# Fitting a minibinder to the aromatic surface of YbeY

A phenylalanine on a surface loop, with a tryptophan and an aspartate following it, marked this site on endoribonuclease YbeY from Candidatus Pelagibacterales. Neighbouring strands and a helix supplied more aromatic and charged side chains. A 92-residue minibinder was edited against this surface in rounds, each built on the best version so far, the working design. All structures and binding outcomes here were predicted by computation, and none was measured.

Target sequence: MIKTNILIDNNIWFNRIKNPNDYFKKKLIKLSKVMPKLKKKYEISILLSSSKEIKELNKKFRKKNKVSDVLSFPFWDELNPKIFKNDKIYLGDIAICFEVINGRAKNKNFKLEFDKAWVHGFLHLLGYDHNNEKNYKKMNNLEKKIINFI

Starting binder sequence: GFDFSFSGGSPERMKMAKEFLQSPEGQELIDVLKEVLSEKNYNEVVELLKHGVSSGLVGAYLKILDEYKKATKEQKAKIEQLLDKMHNALNQ

In silico complex, binder last:
């Protein structure tokens, strides 16, 4: 089970995603089915963000493994059983830029481009990366599987 | 520093953040941050906390600081655990 906490930088997001909490509830139920190894209760924060906020975050954090206009901020240095004495694991934050997603979709399929962005960010929170060719192909294949199913 | 006037923090969330920081757990977080960080970086991190910035972003900011990288495993684990408690307090 994956719980989301939504922080919205700008109300313009509601023009494309009318009810973000309900949207993620439905999508994450399906994601949990395609990723059955996610046995624990997870929690993430989704920052529905803007170009201005993303630019400040990029300026401050110097992206290294971020090639998309989504930013991922894993919370724990490592997922260690000693850290998780509660049932719930806070994985961290995903910041998503409205203007990039909206421009990429060009009035066609905003939700598809949005799903690609947050799924990519979610996999980074789980420790997937693309620091070499093998890892890139593995992560990319999983992303495609998730997107086709959810 | 960050300009978080646009980070989506509401006045209500900022009030909850300040209330947490006054709690025993919040004071414990303050104390360990003082142990680890220089006064300049400590002040900036505390401002992020007061503004109700997501614990994920605060944690990420800490990880790029050389002072935090040099902290002991015990200090880092304590900070992470207290930030997680703050997350729970702000997001119920």

## The aromatic loop and nearby strands

In round 1, the predicted consequence of E80K+D84Y was stronger binding. Both positions lay in binder helix 6. Glu80 had held a negative charge near target Asp77, whereas Lys80 formed a salt bridge with it, lay against target Phe75 and Trp76, and hydrogen bonded to the Phe75 backbone. Asp84 had touched target Phe75 and Trp76, while Tyr84 spanned Phe75 and Tyr90. Charge pairing and aromatic packing could each have helped, and both edits were kept.

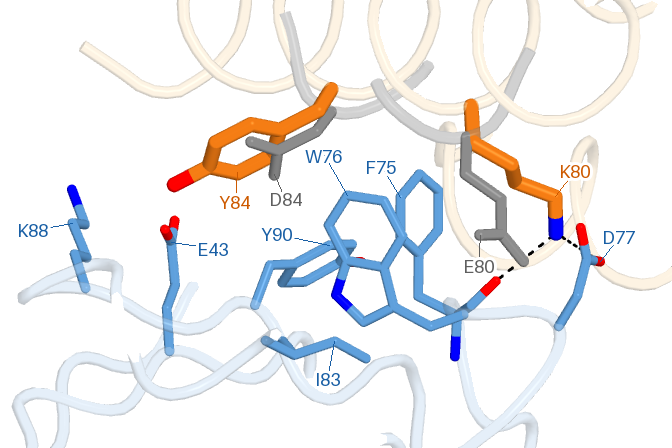
E80K+D84Y near target Phe75, Trp76, Asp77 and Tyr90, with old side chains in gray, new ones in orange and target residues in blue. The close-ups each come from a single predicted structure, whose polar contacts are dashed; a bond that most other predictions lack is treated as absent in the text.

In round 2, S55A+H87F probably left the binder holding less tightly, according to the prediction, and was dropped. In helix 4, Ala55 met target Phe75 and Tyr90, where serine had only grazed Phe75. In helix 6, Phe87 kept histidine's packing against target Glu43 and Tyr90 and reached Asn5, but could not hydrogen bond to Glu43. Binder Tyr84 and Asn91 also lost packing. The added nonpolar contact may have been poor compensation for depriving a carboxylate of its partner.

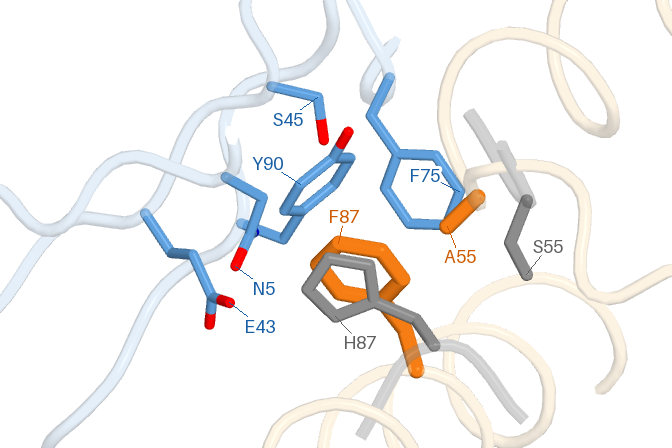
S55A+H87F beside target Asn5, Glu43, Phe75 and Tyr90.

Benchmarked against the working design, round 3's D3H+G56L ranked far lower for predicted binding and was discarded. Binder loop residue Asp3 had brushed target Lys52 and Glu56, and Gly56 in helix 4 had lightly touched target Phe75, Tyr90 and Asp93. The variant could not be placed reliably, so crowding by leucine, where glycine needed almost no room, was only a plausible explanation.

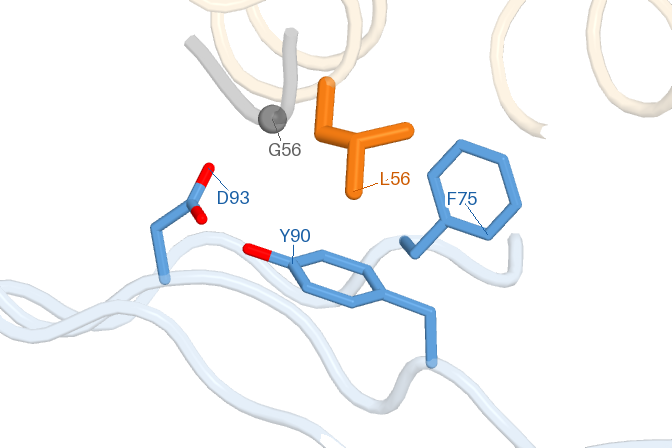
G56L among target Phe75, Tyr90 and Asp93.

With S54W+H87K in round 4, modelled affinity fell sharply, and the pair was rejected. Binder loop residue Ser54 had hydrogen bonded to target Asp93, as binder His87 had to target Glu43. No dependable arrangement emerged afterwards. Tryptophan may have been too bulky for serine's niche, or flexible lysine a poor substitute for the histidine ring.

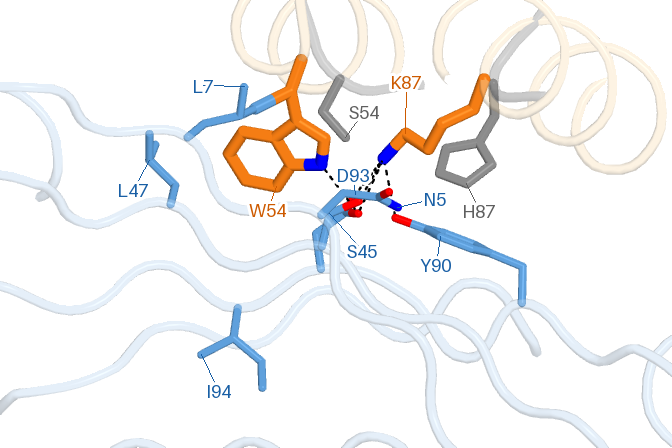
S54W+H87K with target Asn5, Leu47, Tyr90 and Asp93.

Under S5K+K80L in round 5, expected affinity held roughly steady, and the working design stayed as it was. Binder Leu80 still covered target Phe75 and Trp76, without lysine's salt bridge or hydrogen bond. In the binder's N-terminal loop, Lys5 gave up serine's hydrogen bonds to target Asp9 and Glu53, but binder Ser7 picked up target Leu7, Leu47 and Glu53. Those gains may have offset the losses, or packing may have supplied much of Lys80's value.

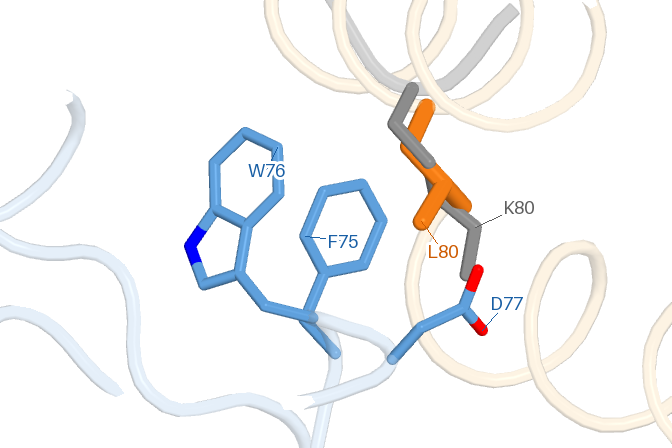
K80L against target Phe75, Trp76 and Asp77.

## The central helix and the rim

In round 6's L48M+A60S variant, the binder's computed hold on the target was stronger. Ser60 in helix 4 retained alanine's packing against target Phe61 and Phe73 and added a hydrogen bond to the backbone of target Pro74. Binder Ser55 also settled against target Phe75. Position 48 in helix 3 made no lasting contact before or after, so the small added hydroxyl seemed the likelier contributor, though it was not tested alone. Both edits were carried forward.

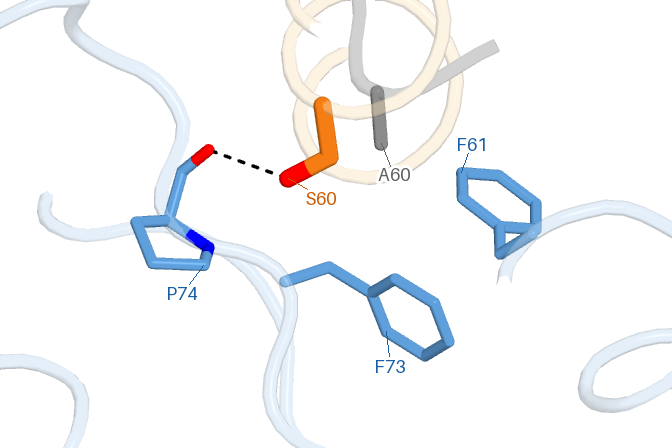
A60S beside target Phe61, Phe73 and Pro74.

The predicted consequence of R13Q+E44D in round 7 was much weaker binding, and neither edit was kept. In helix 1, Gln13 scarcely reached target Leu7, on which arginine had rested. In helix 3, Asp44 lost glutamate's salt bridge to target Lys60 despite having the same charge. The binder shifted, and its residues 57, 60 and 63 lost hydrogen bonds. Both replacements were shorter, suggesting that reach mattered.

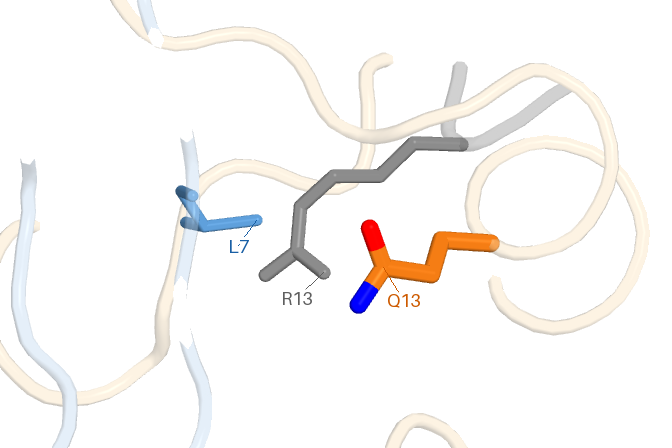
R13Q next to target Leu7.

In round 8, L83S+N91G was expected to leave the binder attached far less tightly, and was set aside. Leu83 in helix 6 had covered target Phe75, but serine only skimmed target Trp76. Near the binder's C-terminus, Gly91 lost asparagine's contact with target Asn5. Hydrogen bonds from binder Gly56, Ser60 and Tyr68 disappeared too, as though trimming these side chains had loosened the wider interface.

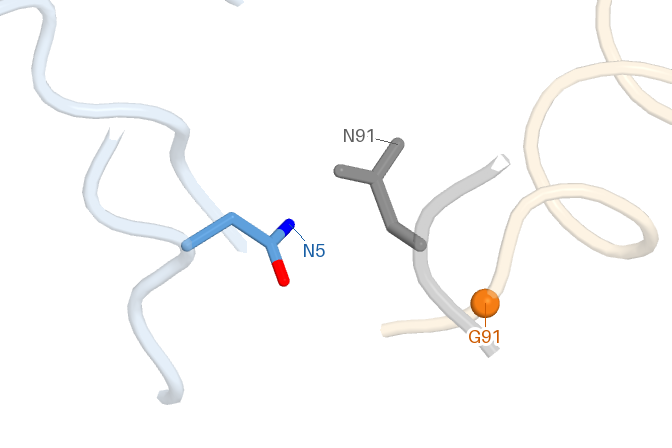
N91G next to target Asn5.

Compared with the working design, round 9's S5N+F6R ranked lower for predicted binding and was dropped. Binder loop residue Phe6 had lain against target Glu53 and Leu57, with a backbone hydrogen bond to Glu53. Arg6 instead met target Asp9 and Lys52, while binder Asn5 lost serine's faint contacts. Lost hydrophobic packing and repulsion from target Lys52 may have outweighed a new hydrogen bond from binder Tyr84 to the backbone of target Lys88.

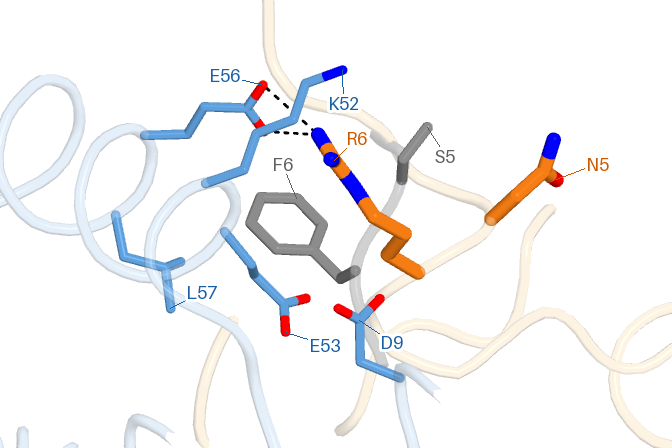
S5N+F6R near target Asp9, Lys52, Glu53 and Leu57.

With D3S+S60M in round 10, computed affinity fell steeply, and the pair was discarded. Binder Ser3 removed a negative charge near target Glu56, in principle a relief. Met60, however, kept only target Phe73, losing Phe61 and the hydrogen bond to Pro74. The binder moved and shed other contacts, consistent with a long side chain being forced into a space suited to a small one.

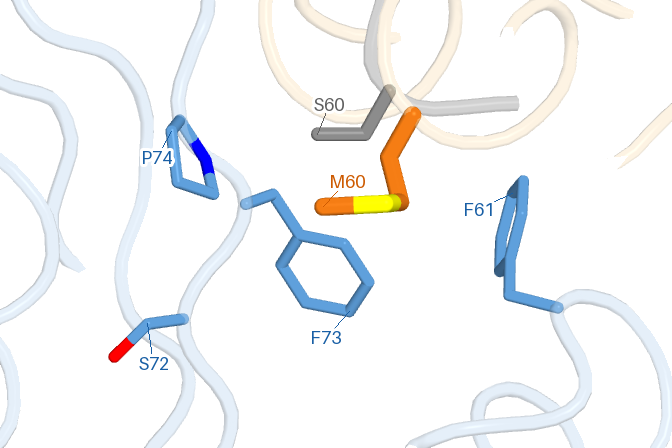
S60M with target Phe61, Ser72, Phe73 and Pro74.

## The edges of the interface

Under F6L+K80D in round 11, predicted affinity went down, and neither edit was adopted. Binder Leu6 still touched target Glu53 but lost the backbone hydrogen bond and the packing against target Leu57. Asp80 retained only target Trp76 and put an acid where lysine had paired with target Asp77. Binder Tyr68 also let go of that aspartate. Either reduced packing or the charge reversal could have been responsible.

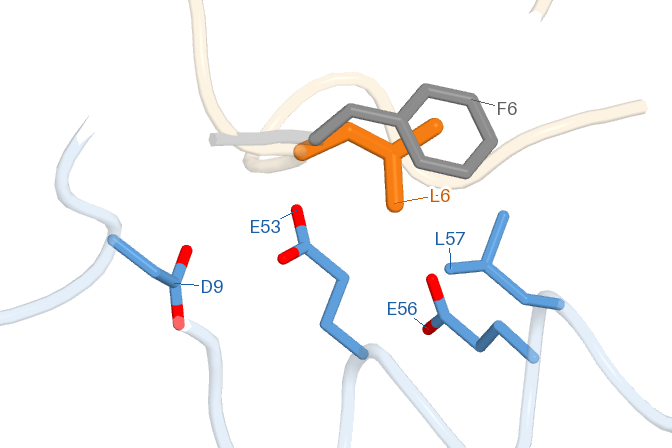
F6L near target Asp9, Glu53, Glu56 and Leu57.

In round 12's R13K+N91I variant, the modelled hold was far weaker, and the edits were rejected. Binder Lys13 kept arginine's charge but lost target Leu7, while Ile91 touched target Asn5 as asparagine had. Binder Met48 gained target Phe61, but Gly56, Leu57 and Ser60 in helix 4 each lost an interaction. Together with round 7, this hinted that arginine's length and flat tip were useful, although neither round isolated it.

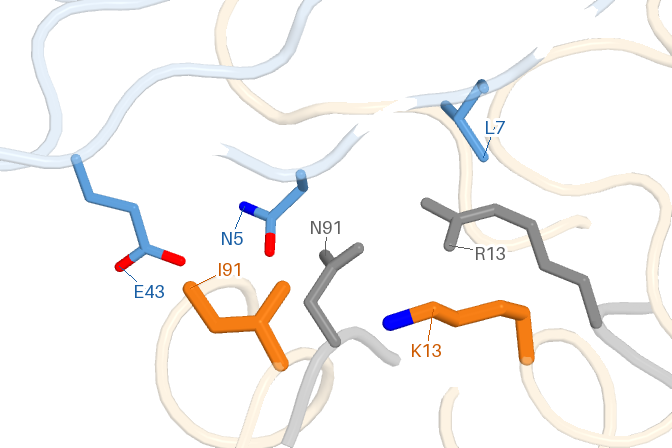
R13K+N91I with target Asn5, Leu7 and Glu43.

## The hydrophobic centre

The computed consequence of G56A+Q75E in round 13 was greatly weakened binding, so the pair was dropped. The backbone of binder Gly56 had hydrogen bonded to target Tyr90, whereas Gln75 in helix 6 had no persistent partner on the target. As in round 3, no trustworthy placement was found. Even a methyl group may have been too much at position 56, though an effect of the new glutamate could not be excluded.

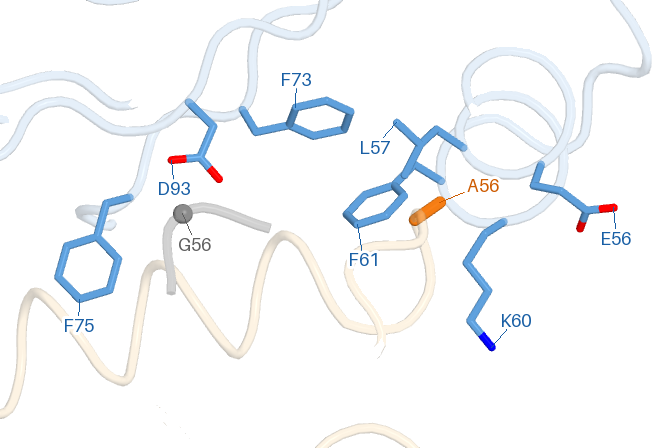
G56A laid onto the earlier design's pose, with target Phe61, Phe73, Phe75 and Asp93.

In round 14, the prediction was that I30K+S60A left the binder gripping less tightly, and it was not kept. Ala60 still fitted against target Phe61 and Phe73 but lacked the hydrogen bond to Pro74, and binder Ser55 and Leu57 each lost a contact. This supported the reading of round 6. However, although position 30 in helix 2 had no stable target contact with either residue, a charge there might have disturbed the binder's own packing.

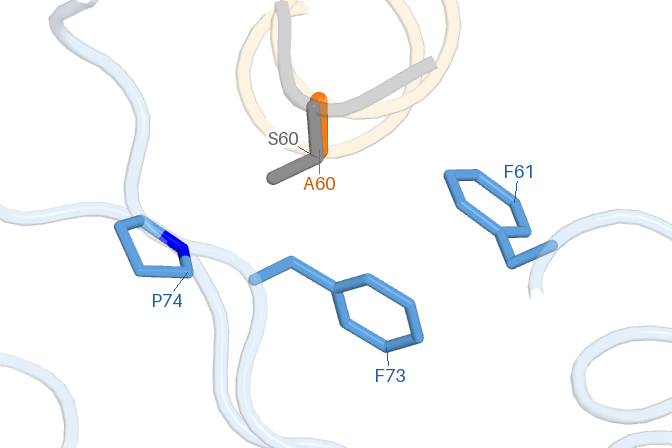
S60A beside target Phe61, Phe73 and Pro74.

Benchmarked against the working design, round 15's L57I+Y61F ranked higher for predicted binding, and both helix 4 edits were adopted. Like leucine, Ile57 nestled among target Leu47, Leu57, Phe61 and Phe73, with a backbone hydrogen bond to Asp93. Binder Phe61 kept tyrosine's contacts with target Lys60 and Phe61, and binder Ser55 gained target Tyr90. Such similar contacts did not clearly explain the gain, though altered branching or the missing hydroxyl may have refined the fit.

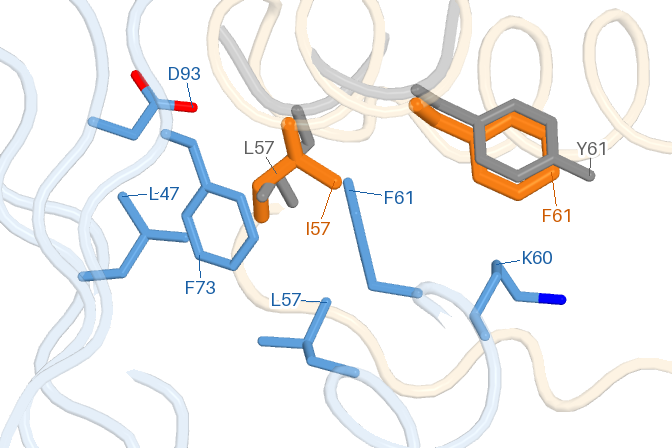
L57I+Y61F among target Leu47, Leu57, Lys60, Phe61 and Phe73.

With G8S+I57L in round 16, expected affinity fell a long way, and the pair was discarded. Binder loop residue Ser8 lost glycine's slight touch on target Leu7, and the restored Leu57 reached only target Phe73. The binder shifted, and its Ser55, Lys63 and Ile64 lost packing. Because leucine had fitted this patch earlier, the damage may have involved the loss of a flexible glycine, or leucine's changed surroundings after Y61F.

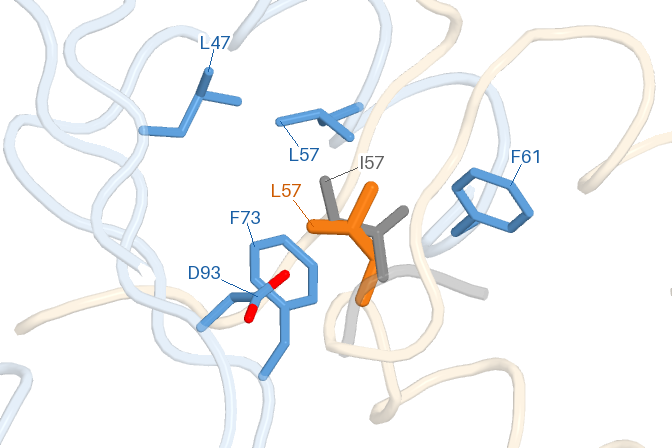
I57L among target Leu47, Leu57, Phe61, Phe73 and Asp93.

## The whole interface

The best design came from round 15 and carried L48M+L57I+A60S+Y61F+E80K+D84Y. It ranked far above the start for predicted binding, and its interface was modelled with confidence.

Final binder sequence: GFDFSFSGGSPERMKMAKEFLQSPEGQELIDVLKEVLSEKNYNEVVEMLKHGVSSGIVGSFLKILDEYKKATKEQKAKIKQLLYKMHNALNQ

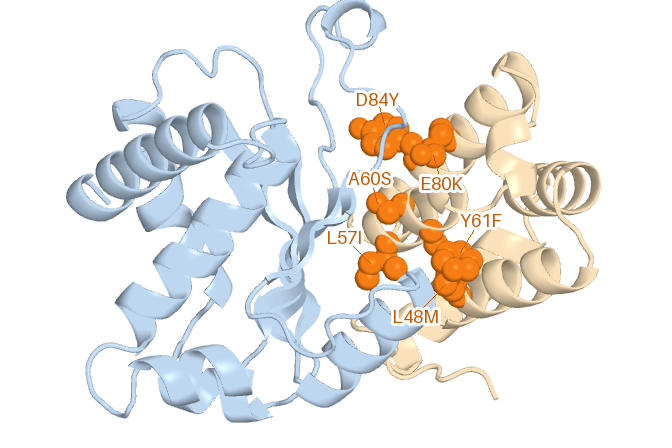
The final complex, with the target in pale blue, the binder in pale orange and side chains changed from the start as orange spheres.

The predictions favored a closely fitted helix 4. Glycine at binder position 56 brought the backbone up to target Tyr90 and Asp93, isoleucine at 57 filled the hydrophobic centre, serine at 60 bonded to the target Pro74 backbone, and phenylalanine at 61 lay on target Lys60 and Phe61. Around target Phe75, they favored substantial packing from binder Lys80, Leu83 and Tyr84, with leucine apparently tolerated at 80. Binder Ser54, His87 and Glu44 supplied polar partners for target Asp93, Glu43 and Lys60 respectively, while binder Phe6 and Arg13 covered the rim.

Since edits came in pairs, each preference remained an inference. On that basis, the predictions argued against any side chain at binder position 56, bulk at 54 or 60, an acid at 80, a positive charge at 6, shorter side chains at 13, 44 or 83, and giving up the histidine hydrogen bond at 87.